# Editing a minibinder against a RusA family endonuclease

Target, a RusA family crossover junction endodeoxyribonuclease: MIEFTIPLRPVTKKNHQQIRVNGKTGKRYIAQSEAYREYEQQCELLIPAEYKQRIDRPVNVKAVYYMPQARRVDLTNLNSALHDVLVKAEVLKDDSSLSPRIVVGTDGSRVEVDRDNPRTEVEITEAGE

Starting binder, 70 residues: QRMKLPKLTKAQFEKLLAKGPEGARAITRWSNLYLAAIDPDGEEAALYPSVDDHNKQATQLKKELKELLQ

Modelled complex:
């Protein structure tokens, strides 16, 4: 079991995407914003090294997202961004399409409001069978 | 033009985290202001309705960070 807090305003992946045009092909594609990539770097620096275990077995990722405002936010988009962060920060092993799925559940995850202390509280536990 | 705070190093993050809740709140505020400066059209910039408000808060946080990191 791993527990830690990311003391940053929670970010959604969908709200930090941009539509760009490939200059060579003219085709549209989706890219991540500079702010999103910076958020990932901040998370990498803030997650303690002791939790960078490259977990390679099925887990439940419980996350409580404390937003600075009482606005509707899609839990799935928050989870998507967090799971990207956990892989990039080497908490979880890279979950490529060719390997077994590592995050098999998000039970207990929810959105809360805390104007003074936006954060993400993360709990990673081994999934039962 | 929105003031861009200096990037914090890993050692500075660790020192702030060791301060407990006060340090954690400073990290969050630093991140919001930093991201607002690099993406003025993004979600973080919306937290600071004007450039003047952004710069006032960034200036105050810069002083607070200096004290916390002594």
């Amino acid at each position: 079991m791993i527990e830690f807090t990311i003391p940053l305003r929670p970010v959604t992946k969908k709200n930090h995407q941009q539509i760009r045009v490939n200059g060579k092909t003219g085709k549209r594609y989706i890219a991540q914003s500079e702010a999103y990539r910076e958020y990932e770097q901040q998370c990498e620096l803030l997650i303690p090294a002791e939790y960078k275990q490259r977990i390679d077995r099925p887990v439940n990722v419980k996350a409580v997202y404390y937003m600075p405002q009482a606005r509707r936010v899609d839990l799935t988009n928050l989870n998507s961004a967090l799971h990207d962060v956990l892989v990039k920060a080497e908490v979880l092993k890279d979950d490529s399409s060719l390997s077994p799925r590592i995050v098999v559940g998000t039970d207990g995850s929810r959105v809360e409001v805390d104007r003074d202390n936006p954060r993400t509280e993360v709990e990673i536990t081994e999934a039962g069978e | 033009q929105r003031m861009k705070l200096p990037k914090l190093t890993k050692a500075q993050f660790e020192k702030l985290l060791a301060k407990g809740p006060e340090g954690a709140r400073a990290i969050t505020r630093w991140s919001n202001l930093y991201l607002a400066a690099i993406d003025p059209d993004g979600e973080e910039a919306a937290l600071y309705p004007s450039v003047d408000d952004h710069n006032k808060q960034a200036t105050q946080l810069k002083k607070e960070l200096k004290e916390l990191l002594q």

The site combines a helical surface of the target with neighbouring loops. The helical part runs from acidic Glu34 and Glu38, with Ala35 beside them, past polar Gln41 and Gln42 to hydrophobic Leu45 and Leu46. The loops supply Pro7, Leu8, Arg9, Asn15, His16 and Pro118.

The binder's first helix covers the leucine pair, its second lies across the middle of the site, and its third presents glutamates to the target's Arg9 and His16. All structures here are predicted, and every binding outcome is computed from them rather than measured. Each candidate is compared with the parent sequence, the best design up to that point.

## T28N

T28N, in the binder's second helix, is predicted to strengthen binding. Thr28 hydrogen-bonds to the backbone of target Pro7 and rests against Leu8 and Pro118. Asn28 bonds instead to the backbone of target Arg9, keeping the Pro118 contact, while binder Glu44 gains packing against Arg9. The longer amide may reach a better-placed backbone partner. The edit is carried forward.

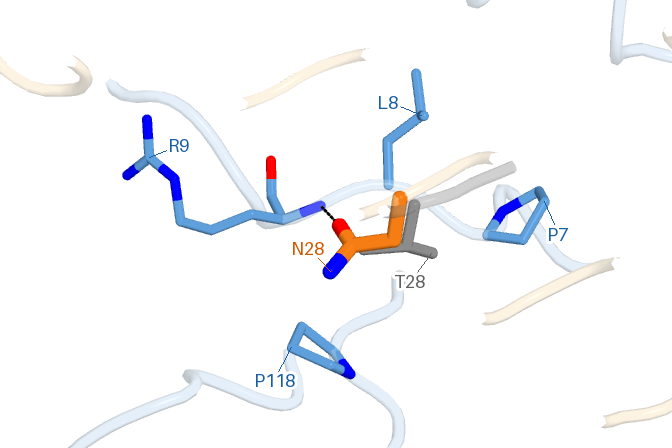
T28N beside target Pro7, Leu8, Arg9 and Pro118, with the old side chain gray, the new one orange and target residues blue. Only one of the repeated predictions is pictured each time, with dashes for its possible hydrogen bonds; the text follows the consensus of the predictions, so the two can differ.

## E14D

With E14D, in the first helix, the candidate ranks higher and becomes the parent sequence. The edit shortens the side chain and preserves its charge. Neither residue makes a persistent contact with the target, so the contacts do not explain the gain.

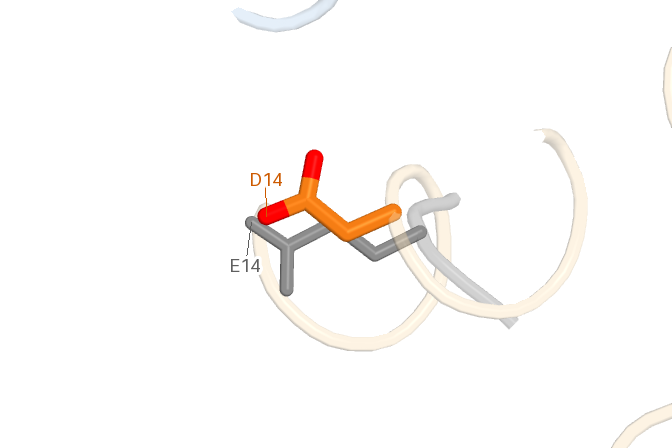
E14D, with no target residue near enough to be drawn.

## F13L, S31P and E43S

Together, F13L, S31P and E43S greatly reduce predicted binding. In the parent sequence, Phe13 covers target Leu45 and Leu46, Ser31 hydrogen-bonds to target Gln42, and Glu43 forms a salt bridge with target Arg9. The candidate cannot be placed reliably on the target, so its contacts are unknown. Proline may distort the second helix, but its effect cannot be separated from those of the other edits.

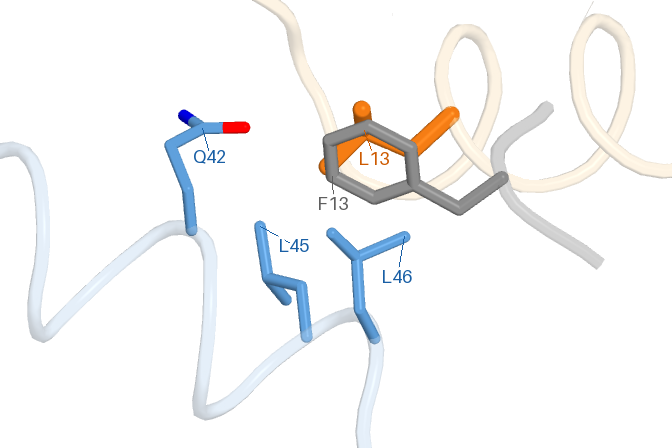
F13L with target Gln42, Leu45 and Leu46.

## S31A

S31A alone brings a large predicted loss. Removing the hydroxyl removes the hydrogen bond to target Gln42, and Ala31 only grazes that residue and Leu8. Since alanine suits a helix well, the missing polar contact is a likelier cause than damage to the fold.

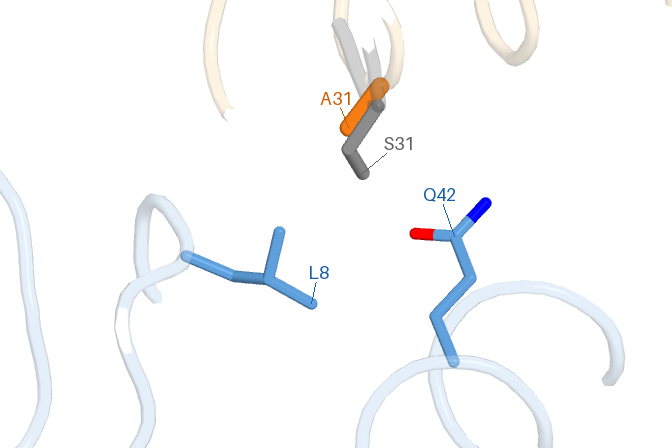
S31A with target Leu8 and Gln42.

## L17K, L35I and E44N

The candidate carrying L17K, L35I and E44N ranks lower. Lys17 retains contact with target Leu46 and adds a hydrogen bond to its backbone, while Ile35 meets target Ala35 and Glu38 as leucine does. Asn44 hydrogen-bonds to target Arg9 but gives up glutamate's salt bridge there and its hydrogen bond to His16. The missing charge is a plausible cause, although no candidate isolates it.

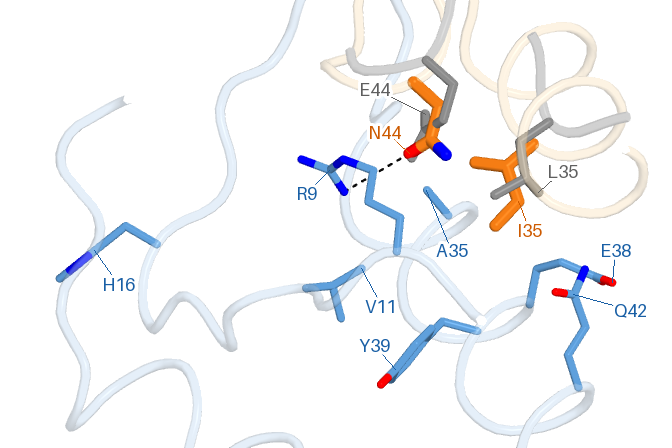
L35I and E44N with target residues including Arg9, His16, Ala35 and Glu38.

## S31Y

S31Y is predicted to weaken binding sharply. The ring lies against target Leu8, Arg9 and Val11, and the hydrogen bond to Gln42 disappears. Binder Leu17 and Ile27 also leave target Leu46, and binder Trp30 leaves Gln42. Tyrosine appears too large to put its hydroxyl where serine does, and its bulk may disturb the surrounding packing.

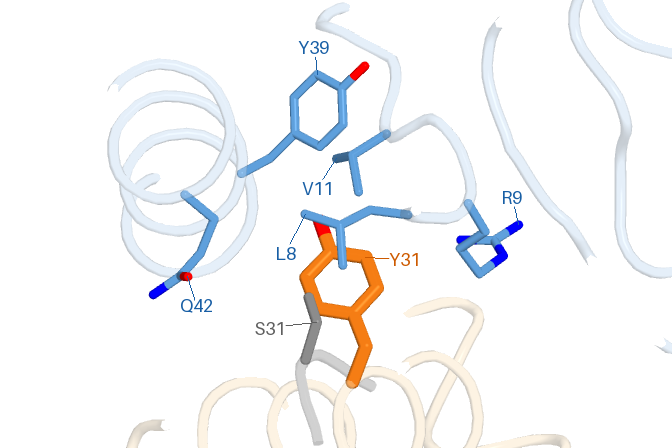
S31Y with target Leu8, Arg9, Val11, Tyr39 and Gln42.

## S31N

With S31N, predicted binding is greatly reduced. Asn31 sits against target Leu8 without bonding to Gln42. Binder Leu17 and Ile27 again lose target Leu46, and binder Leu35 loses target Glu38. Polarity alone seems insufficient: this position appears to need a hydrogen-bonding group at serine's short reach.

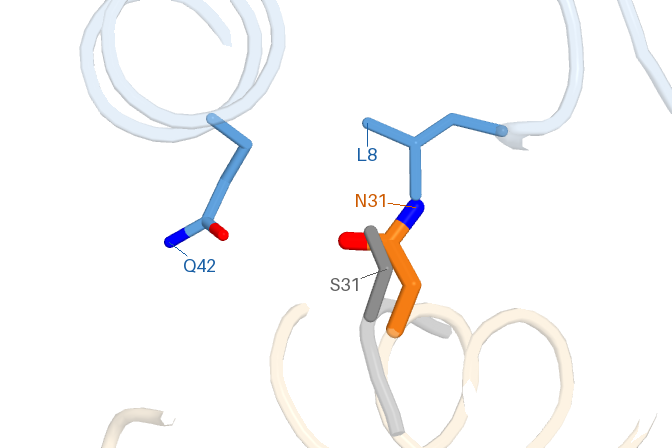
S31N with target Leu8 and Gln42.

## K7H

K7H, in the loop before the first helix, leaves predicted binding essentially unchanged. Lys7 forms a salt bridge with target Glu38 and a hydrogen bond with Gln41. His7 hydrogen-bonds to Glu38, and binder Lys10 gains a bond to the backbone of target Leu45. These polar contacts may offset those lost. The parent sequence keeps lysine.

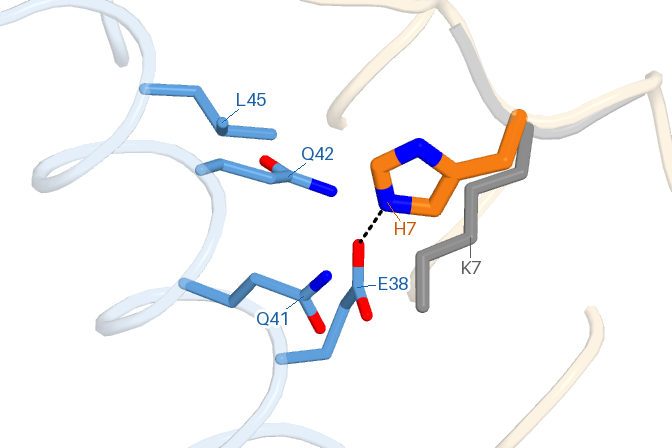
K7H with target Glu38, Gln41, Gln42 and Leu45.

## A24W, I38K and E44Y

Combining A24W, I38K and E44Y gives a large predicted loss. Trp24 reaches target Thr5, Pro7 and Arg119, where alanine only brushes Pro7. Lys38 forms salt bridges with target Glu34 and Glu38 but lacks isoleucine's contact with Ala35. Tyr44 lies against target Arg9, His16 and Ala35 without glutamate's salt bridge or hydrogen bond. The added contacts apparently fail to repay what is lost, though no single edit can be blamed.

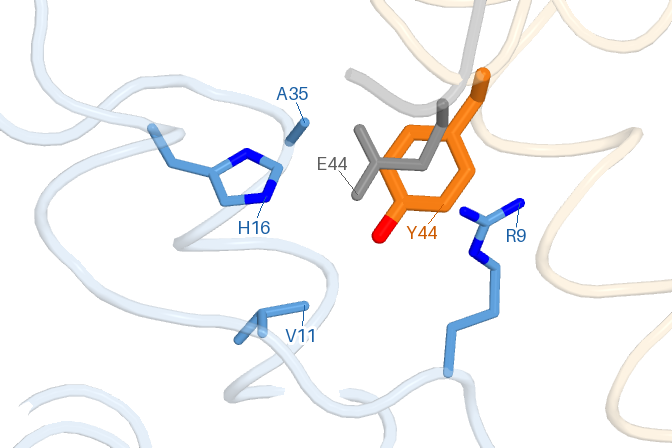
E44Y with target Arg9, Val11, His16 and Ala35.

## K7M

K7M ranks far lower than the parent sequence. Methionine rests against target Gln41 but makes neither lysine's hydrogen bond there nor its salt bridge to Glu38. Contacts also rearrange elsewhere, with binder Leu35 leaving target Glu38. Given that histidine is tolerated, position 7 seems to need a polar partner for Glu38, though perhaps not a full charge.

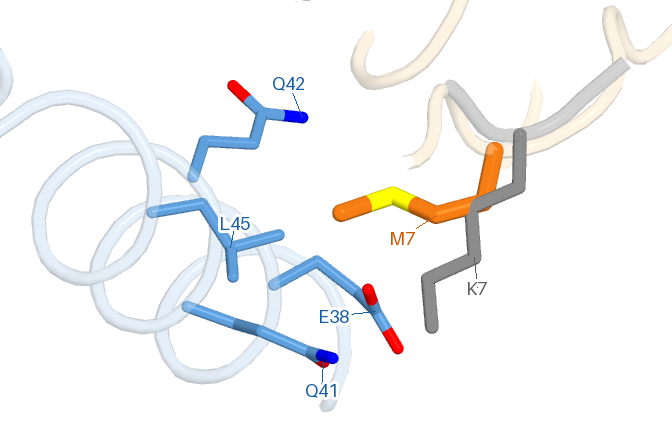
K7M with target Glu38, Gln41, Gln42 and Leu45.

## L35S

Predicted binding falls steeply with L35S, in the second helix. Leu35 fits against target Ala35 and Glu38, whereas serine scarcely reaches Ala35. The small polar side chain probably leaves unfilled a space that leucine occupies with nonpolar surface.

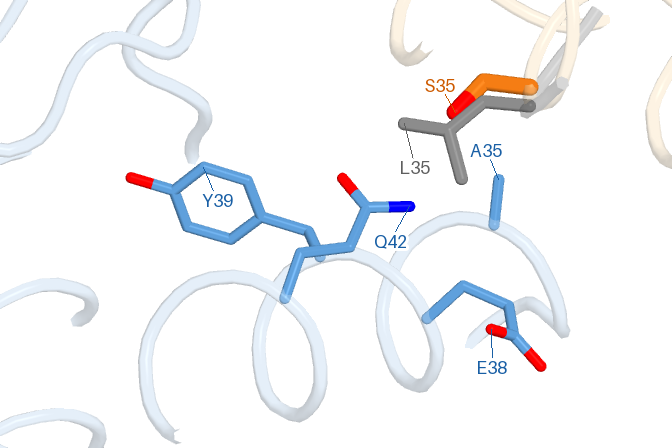
L35S with target Ala35, Glu38, Tyr39 and Gln42.

## Y34W, D39K and L47R

Y34W, D39K and L47R together are predicted to weaken binding greatly. Trp34 keeps tyrosine's packing against target Glu38 and adds a hydrogen bond, Lys39 makes firmer contact with target Ala35, and position 47 remains at the fringe of the interface. Binder Glu43 and Glu44 lose their packing against target His16, and binder Lys7 loses its bond to Gln41. Extra positive charge near target Arg9 may be unfavorable, but the edits are not tested separately.

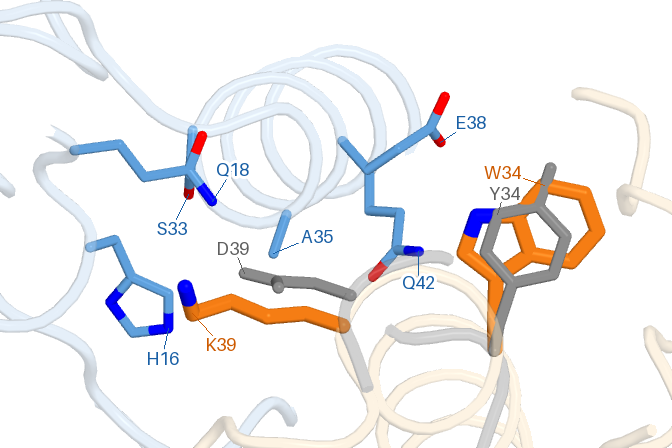
D39K and Y34W with target residues including His16, Ala35 and Glu38.

## F13L, Y34W and D39Q

The candidate with F13L, Y34W and D39Q ranks far lower. Leu13 still meets target Leu45 and Leu46, and Trp34 still meets target Glu38. Gln39 adds hydrogen bonds to target Ser33 and the Ala35 backbone. Meanwhile, binder Asn28 and Glu43 lose packing against target Pro118 and Arg9, respectively. These mixed changes do not readily account for so large a loss.

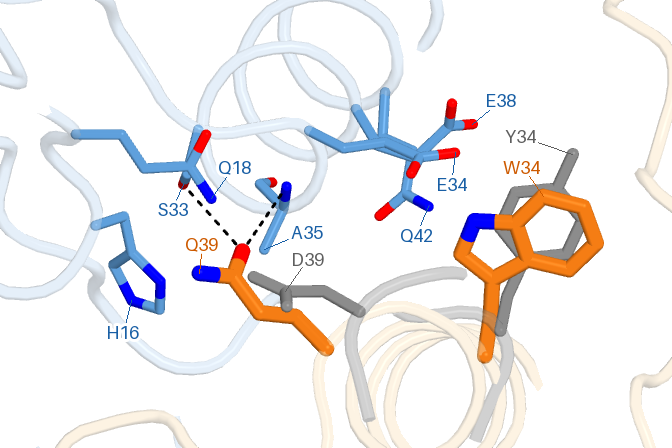
D39Q and Y34W with target residues including Ser33, Ala35 and Glu38.

## N28W, W30Y and Y34L

With N28W, W30Y and Y34L, all in the second helix, predicted binding is improved. Trp28 exchanges asparagine's backbone hydrogen bond for broad contact with target Leu8, Asp116 and Pro118. Tyr30 only skims target Glu38 and Gln42, whereas Trp30 rests on Gln42, and Leu34 preserves the contact with Glu38. Binder Asn32 also gains packing against target Arg9.

An indole spanning two target loops is a plausible source of the gain, but the credit belongs to the set. All three edits enter the parent sequence.

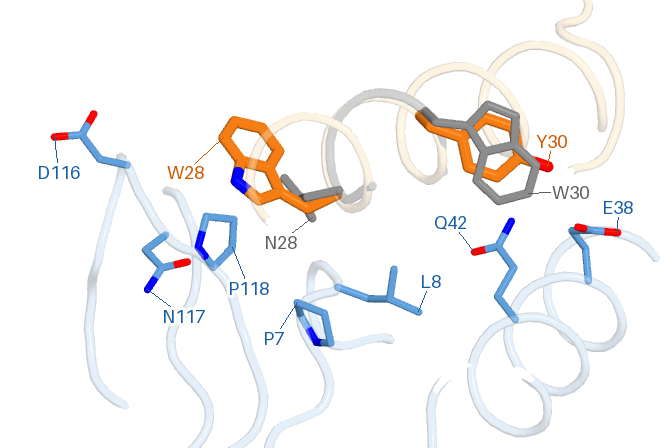
N28W and W30Y with target residues including Leu8, Gln42, Asp116 and Pro118.

## L35F

L35F produces a large predicted loss. The ring keeps contact with target Glu38 but leaves Ala35 for Tyr39 and Gln42, and binder Glu43 loses its packing against target His16. Since serine also fares poorly here, the position appears to select for size and shape as well as hydrophobicity.

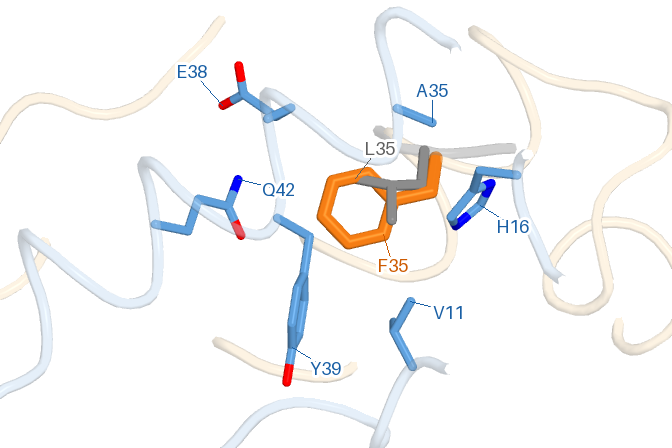
L35F with target residues including Ala35, Glu38, Tyr39 and Gln42.

## D39G

D39G, in the loop after the second helix, greatly reduces predicted binding. Asp39 makes only glancing contact with target Ala35, as Gly39 does with target Arg9. Yet the binder shifts on the target: its Phe13 leaves Leu45, and its Leu17 and Ile27 leave Leu46. Aspartate may help to shape the loop, a role that flexible glycine could fill poorly.

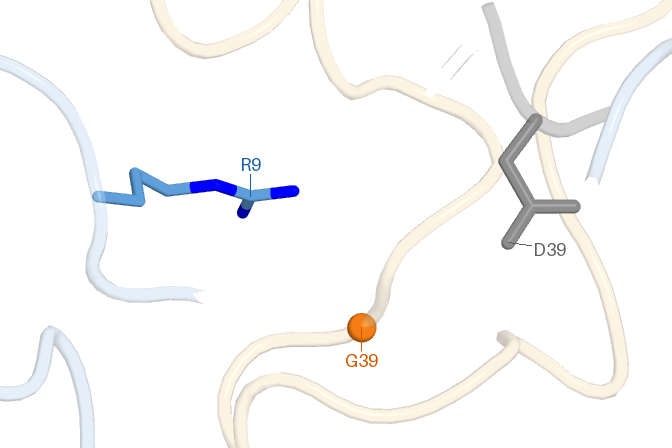
D39G near target Arg9, with the old binder laid onto the new pose.

## The final design

The best design carries E14D, T28W (by way of Asn28), W30Y and Y34L. It ranks far higher than the starting binder, and its interface is predicted with confidence.

Final sequence: QRMKLPKLTKAQFDKLLAKGPEGARAIWRYSNLLLAAIDPDGEEAALYPSVDDHNKQATQLKKELKELLQ

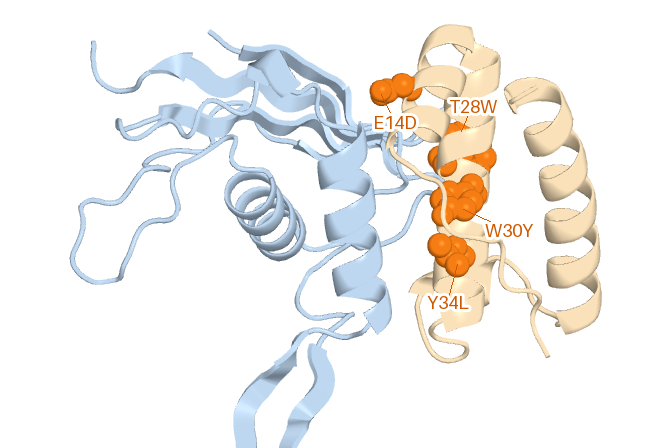
The whole final complex, with the target pale blue, the binder pale orange and side chains that differ from the start as orange spheres.

## What the target asks of a binder

The predictions favor a close fit along the binder's second helix. Ser31 supplies a small hydroxyl to target Gln42, and Leu35 places a medium aliphatic side chain against target Ala35 and Glu38. Nearby, binder position 7 does best with a polar partner for Glu38, either lysine or histidine. Single edits support all three preferences.

Other features rest on combined edits or on contacts alone. Binder Phe13, Leu17 and Ile27 provide hydrophobic cover for the target's Leu45 and Leu46 patch, and binder Ile38 lies over target Glu34, Ala35 and Glu38. Binder Trp28, favored in company with Tyr30 and Leu34, spans target Leu8 and Pro118. The binder's acidic Glu43 and Glu44 complement target Arg9 and His16.

The predictions disfavor enlarging Ser31 or removing its hydroxyl, putting serine or phenylalanine at position 35, replacing Lys7 with nonpolar methionine, and introducing glycine at position 39. Every combination that removes Glu43 or Glu44 also ranks lower. Added contacts alone are a poor guide, since several candidates gain hydrogen bonds or salt bridges and are still predicted to bind more weakly.